Residue replacements in a nanobody against SecA

The target is the preprotein translocase subunit SecA from Bacillales.

Target sequence: MRTISASEILDGKSIKYIDVFGIQDNIALKSKYEGKTYWIYDYYCMHAACHCDDVYLKFIEEDENSKATGRHFGVRKSFKNGEMVIEDRNLSEQKANEVAAEALNYSPEVVELFKQRYAQMKLEGHNIITKESKTPIINENVIGRNDPCTCGSGKKYKKCCGIA

Starting nanobody, numbered sequentially along the chain: EVKLVESGGGLVQPGGSLRLSCAASGFTFGSYDMGWYRQTPGKQRDLVADISNSGITNYGDSVKGRFTISRDNTKNTVYLQMNSLKPEDTAVYYCAAWLEGPITLVYWGQGTQVTVSS

Modelled complex:
């Protein structure tokens, strides 16, 4: 776990779930493909006003002896349409696509876990920003359930970014 | 709720022995693979040993011949017998449980400290 600053959140950085909550439910993610193991770390935008609706998954490769190979890649997965975009890779895009597809295409309970964590990360990001804000003339530091959503949609917070 | 509780850690002199236990609940124990991992500060968790639901074992290179993993499906418990302990075996030891799939959810215990020091 580490302290997350309001500036990191407002800059739109993707933040690792376990950096905020640790292994809160003592669950980690791994996948296997062609004899290699991939440890999977999930990252989220914590900006409550951002309606990104996705997760960034970092895959870290290990060999058959559980030794790091140095290979890695990222996948940005959309909750809206299920699209996956490979990012930040140091192996072939074809290989990254094969690994990601094997891991994610038939794992609905894992996608549900990511959605739950997405909502949790948005809420915690809101709490961090409201606690650190010292400039009341700029924005309100607290979002009520019936307040207008900060994303600019015109919807109530509970019906937009505050959907749990 | 999946729950893994490790016990049996402690301080031991080099050459000594310890037996770790991991009591499991919240899942069908006999269907899951089980394992022990260890971690030193600033490093990733390393595999120590695992045991399949059918009893097939696998060991990390640094512990082969010194450590033995076993399971008792009637007690929902996995064990790690650690013999000929060395200072480099000093770490937090974590019990792990998983059911293989396209993505595998790995459940962890809270860990138990093993310290090998004269």
């Amino acid at each position: 776990m580490r302290t997350i600053s309001a500036s990191e959140i407002l800059d739109g950085k993707s933040i690792k779930y376990i950096d905020v909550f640790g292994i809160q439910d003592n669950i980690a993610l791994k996948s296997k493909y062609e004899g290699k193991t991939y440890w999977i770390y999930d990252y989220y935008c914590m900006h409550a006003a951002c309606h990104c609706d996705d997760v960034y998954l970092k895959f870290i490769e290990e060999d058959e002896n559980s030794k790091a190979t140095g290979r890695h890649f990222g996948v940005r997965k959309s909750f809206k349409n299920g699209e996956m975009v490979i990012e930040d890779r140091n192996l072939s895009e074809q290989k990254a696509n094969e690994v990601a597809a094997e891991a994610l295409n038939y794992s609905p309970e894992v996608v549900e876990l990511f959605k739950q964590r997405y909502a949790q990360m948005k809420l915690e990001g809101h709490n961090i920003i409201t606690k650190e804000s010292k400039t009341p003339i700029i924005n309100e530091n607290v979002i009520g359930r019936n307040d207008p959503c900060t994303c600019g949609s015109g919807k109530k917070y509970k019906k937009c970014c505050g959907i749990a | 709720e999946v729950k893994l509780v490790e016990s049996g850690g402690g301080l031991v002199q080099p050459g000594g022995s310890l037996r770790l236990s991991c009591a499991a609940s919240g899942f069908t124990f006999g269907s899951y693979d089980m394992g022990w991992y260890r971690q030193t500060p600033g490093k990733q968790r390393d595999l120590v040993a695992d045991i399949s639901n059918s009893g097939i074992t696998n060991y990390g290179d640094s512990v082969k011949g010194r450590f033995t993993i076993s399971r008792d499906n009637t007690k929902n418990t996995v064990y790690l017998q650690m013999n000929s302990l060395k200072p480099e075996d000093t770490a937090v030891y974590y019990c792990a449980a998983w059911l293989e799939g396209p993505i595998t959810l790995v459940y962890w215990g809270q860990g138990t400290q093993v310290t090998v020091s004269s």

All structures and binding effects described here are computed predictions, not experimental observations.

1. Problem: What happens when the binder's CDR3 loop takes P102->W/Y107->T? Solution: The variant ranks worse than the starting design, which remains the current lead. Originally, P102 makes a backbone hydrogen bond to target S31, and Y107 rests against target I27. The variant cannot be placed reliably on the target, and the two replacements cannot be judged separately.

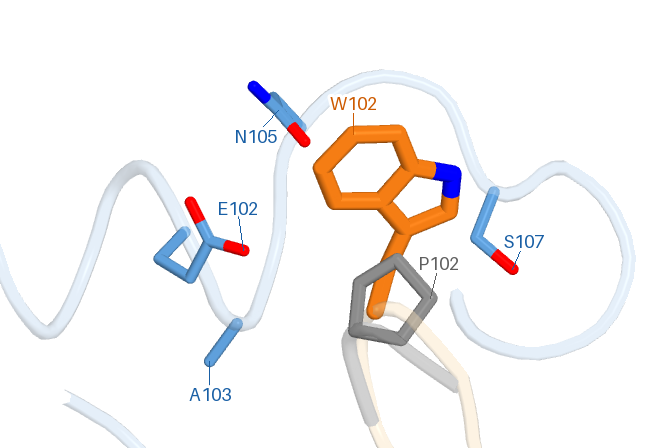
P102->W near target E102, A103, N105 and S107, with the old side chain gray, the new one orange and target residues blue. Each close-up shows one of several predicted models, with close polar atoms joined by dashes; the text counts only contacts that most of the models share.

2. Problem: How does Y107->A fare alone? Solution: The predicted effect is negative. Alanine removes the aromatic ring that lies against target I27, and no dependable binding arrangement emerges. That contact may matter in the starting design.

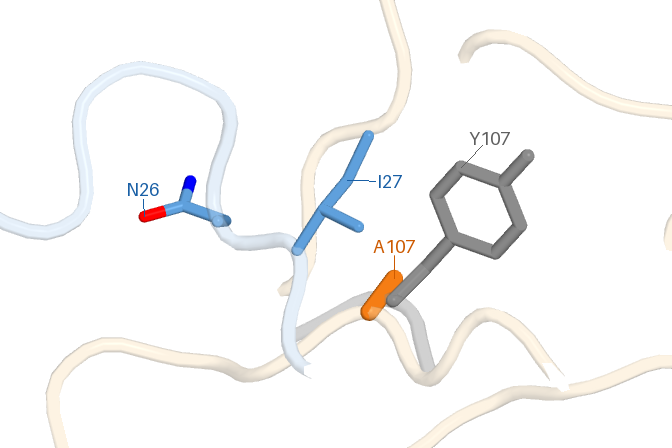
Y107->A beside target N26 and I27.

3. Problem: Does T104->Y help or hurt? Solution: It is expected to hurt. Binder T104 lies against target K30, and their backbones share a hydrogen bond. A bulky ring may be hard to accommodate beside this target strand, though the variant's placement is too uncertain to tell.

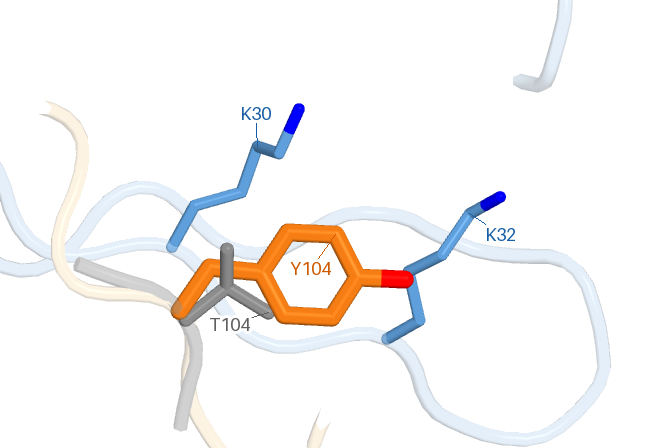
T104->Y with target K30 and K32.

4. Problem: What does a negative charge do in V106->D? Solution: It brings a predicted loss. Binder V106 pairs its backbone with target A28 and nestles against target A28, K30 and W39. The variant has no trustworthy pose, but the cost of stripping water from a carboxylate here plausibly outweighs any attraction to the lysine.

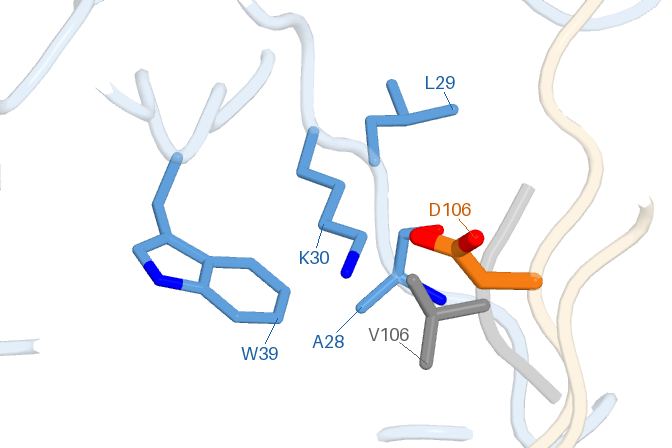
V106->D, laid onto the earlier design's pose, among target A28, L29, K30 and W39.

5. Problem: What follows from trading rigidity for flexibility with P102->G? Solution: This variant ranks better and becomes the current lead. Glycine gives up proline's backbone hydrogen bond to target S31 and only grazes the surface. Its neighbor I103, however, gains contacts with target L29 and F114 and a backbone hydrogen bond with target A103. A freer turn probably lets the isoleucine settle further into this hydrophobic site.

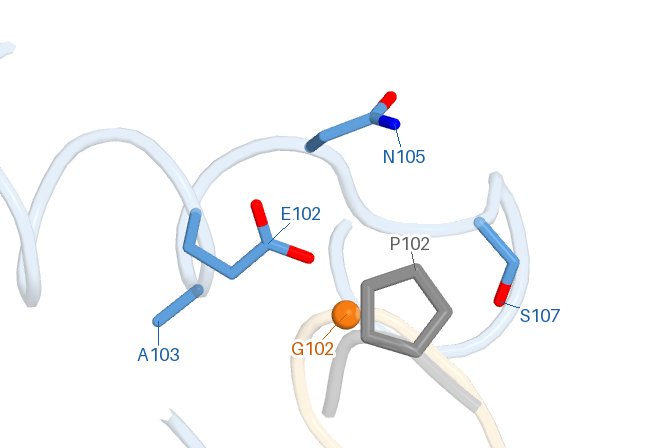
P102->G near target E102, A103, N105 and S107.

6. Problem: Where does G30->S/L105->M rank? Solution: It scores above the current lead, and both replacements are carried forward. Binder M105 keeps the leucine's contacts with target I27 and V110 and also reaches target L113, while binder I103 picks up target Y106. Binder position 30, in CDR1, has no lasting contact either way. Methionine's longer, flexible chain is the likelier explanation, although this variant does not isolate it.

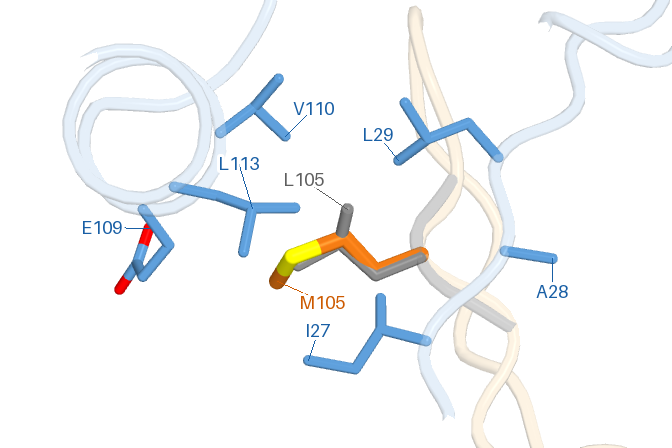
L105->M among target I27, L29, V110 and L113.

7. Problem: What comes of the conservative replacement V106->L? Solution: The variant ranks worse. Leucine retains valine's backbone bond and its contacts with target A28, K30 and W39. Elsewhere, binder W98 loses target K30, binder I103 exchanges target Y106 for target L104, and binder M105 gains target L29. The larger side chain may nudge the loop into a less favorable fit.

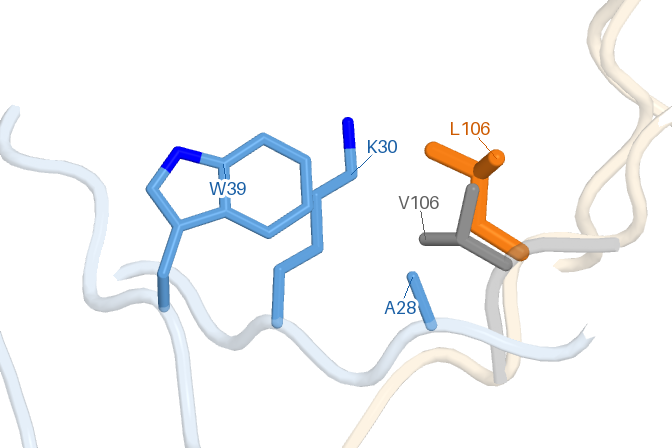
V106->L against target A28, K30 and W39.

8. Problem: How does an aliphatic side chain compare with an aromatic one in Y107->L? Solution: The predicted loss is large. Where tyrosine leans on target I27, leucine only brushes target N26 and I27. Binder Y37 also parts from target W39, and binder I103 from target Y106, suggesting a disturbance that spreads beyond the replaced residue.

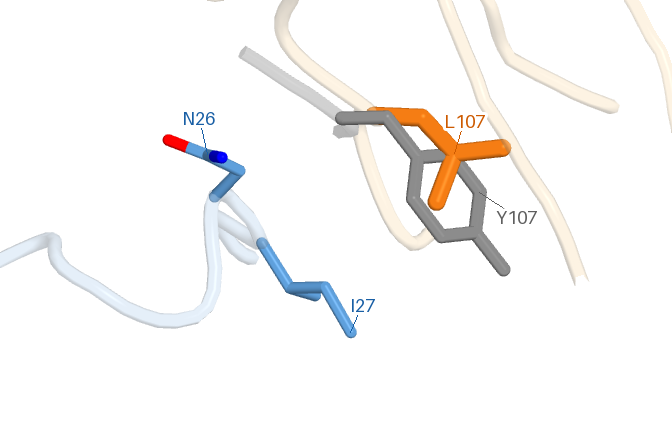
Y107->L beside target N26 and I27.

9. Problem: What is the effect of I103->P/V106->W? Solution: It is predicted to be strongly negative. Binder I103 ordinarily contacts target L29, I40, A103, Y106, V110 and F114. Proline has less reach and no backbone NH, while tryptophan may crowd the valine's site beside target W39. Either could be responsible, and the modelled complex is too uncertain to decide.

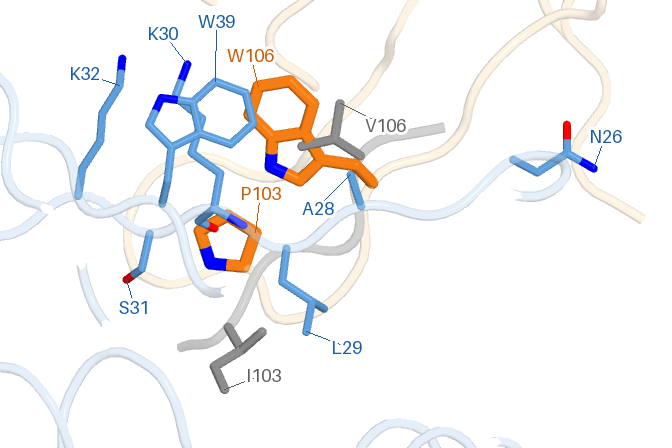
I103->P/V106->W with target A28, L29, K30, S31 and W39.

10. Problem: What does Y107->A do when repeated in the current lead? Solution: It ranks about the same, and tyrosine is retained. Alanine scarcely reaches target I27, and binder Y37, W98 and V106 lose packing against target W39, K30 and A28, respectively. In exchange, binder M105 meets target L29, and binder W108 touches target I23 and hydrogen-bonds to target N26. These gains may offset the losses, so the cost of removing the ring seems to depend on the surrounding sequence.

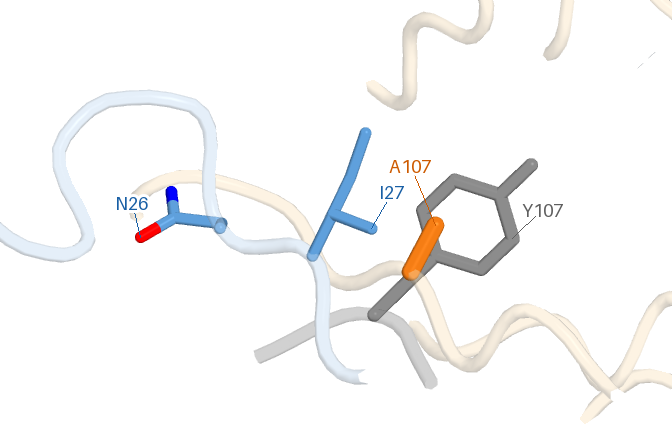
Y107->A next to target N26 and I27.

11. Problem: How does the binder respond to E100->D/I103->L? Solution: The variant scores below the current lead. Binder D100 preserves the salt bridge to target K32. Binder L103, however, keeps only target A103 and V110 from isoleucine's hydrophobic partners and loses the backbone bond. This points to side-chain shape at position 103, although the shorter acid may contribute.

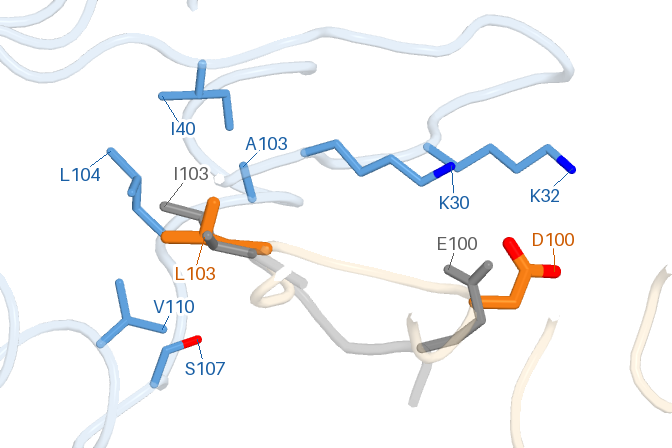
E100->D/I103->L with target K32, I40, A103 and V110.

12. Problem: Is G102->L a gain or a loss? Solution: It is a large predicted loss. Binder G102 only skims the target, and with leucine there the nanobody finds no well-defined position. The turn probably needs glycine's small size or backbone freedom.

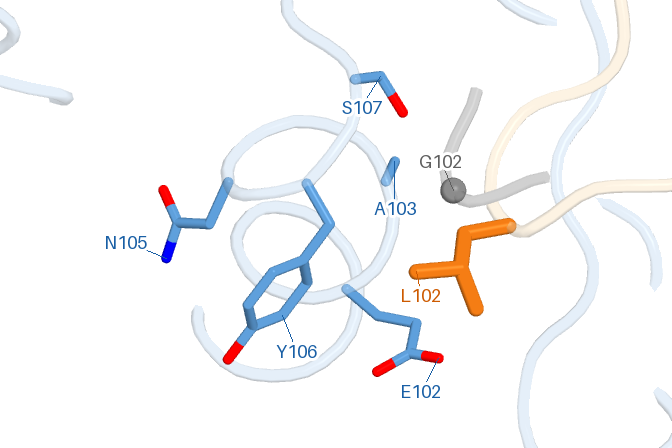
G102->L near target E102, A103, N105, Y106 and S107.

13. Problem: What results from S31->N/M105->L? Solution: The predicted effect is negative. Binder position 31, in CDR1, makes no consistent contact before or after. Restoring leucine at 105 drops the contact with target L113, while binder Y37 and W98 lose target W39 and K30, respectively. This agrees with variant 6 in suggesting that methionine's reach matters, though again a second replacement accompanies it.

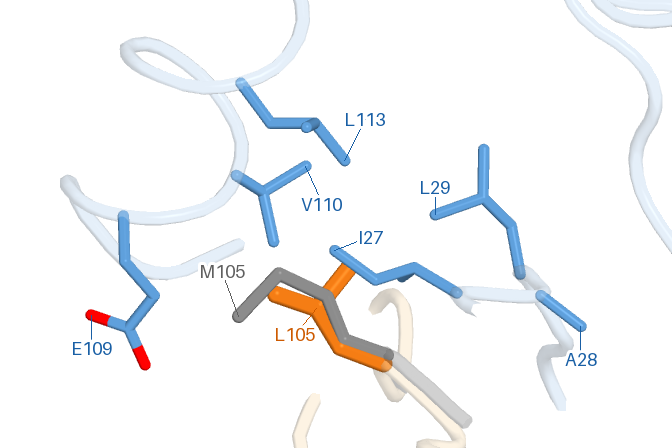
M105->L among target I27, L29, V110 and L113.

14. Problem: How does an aromatic ring fare in G102->F? Solution: The variant ranks far worse. Glycine's light contact near target E102, A103 and N105 gives way to a complex that cannot be modelled with confidence. As with leucine, added bulk may prevent the turn that seats binder I103.

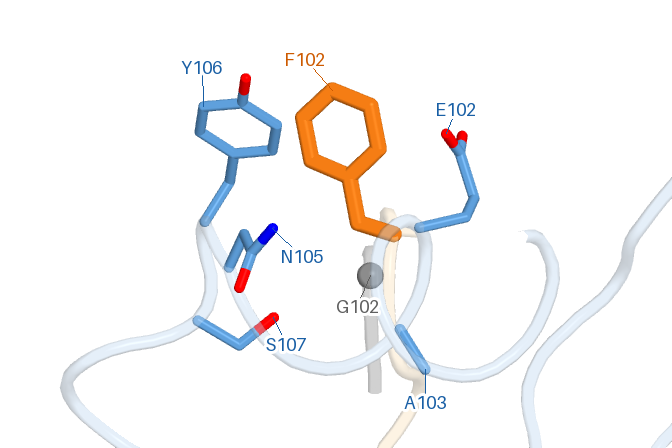
G102->F near target E102, A103, N105, Y106 and S107.

15. Problem: What does a negative charge do in T104->E? Solution: It gives a large predicted gain, and the variant becomes the current lead. Glutamate keeps threonine's backbone hydrogen bond and packing with target K30, and adds a salt bridge to that lysine. With no other replacement involved, charge pairing is the likely cause, something the tyrosine of variant 3 cannot offer.

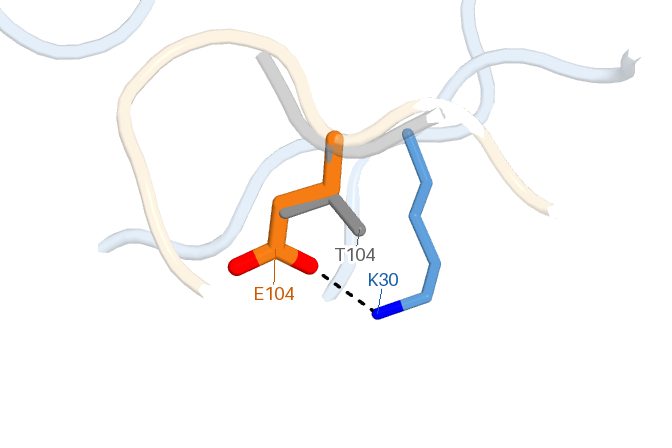
T104->E beside target K30.

16. Problem: Where does G102->S/V106->I land? Solution: It scores far below the current lead. Binder I106 keeps valine's contacts, binder S102 forms hydrogen bonds with target S31, E102 and S107, and binder M105 gains target L29. Yet binder I103 loses target F114 and its backbone bond with target A103, and binder W98 loses target K30. The new bonds apparently fail to compensate, though neither replacement can be blamed alone.

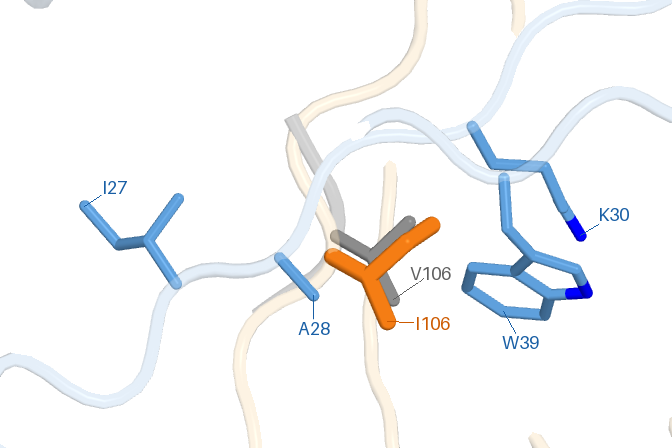
V106->I with target I27, A28, K30 and W39.

The best design overall is variant 15, which carries G30->S/P102->G/T104->E/L105->M. It ranks far better than the start, and its interface is predicted with confidence.

Final sequence: EVKLVESGGGLVQPGGSLRLSCAASGFTFSSYDMGWYRQTPGKQRDLVADISNSGITNYGDSVKGRFTISRDNTKNTVYLQMNSLKPEDTAVYYCAAWLEGGIEMVYWGQGTQVTVSS

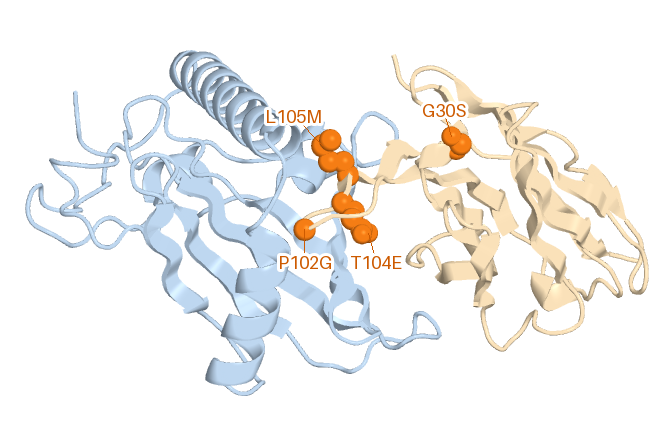
The final complex, with the target pale blue, the binder pale orange and side chains that differ from the start as orange spheres.

The predictions favor a CDR3 that runs along the target strand, with binder positions 104 and 106 bonded to the backbones of target K30 and A28. They prefer glutamate at 104 to pair with the lysine, and compact, nonpolar valine at 106 beside target W39. Isoleucine at 103 fills the hydrophobic site between the target's strands and helices, apparently helped by glycine at 102, and methionine at 105 extends to target L113. Around this core, binder W98 meets target K30 and binder Y107 meets target I27. The framework contributes Y37 and W108 against target W39, along with R45, L47 and D61 against target I23, S66 and N65, respectively.

The predictions disfavor proline or bulky residues at binder position 102, tyrosine at 104, aspartate or extra bulk at 106, and leucine at 107. Variants that replace binder I103 also rank worse, although each carries a second replacement. New hydrogen bonds are not expected to be worth having if they come at the cost of that isoleucine's fit.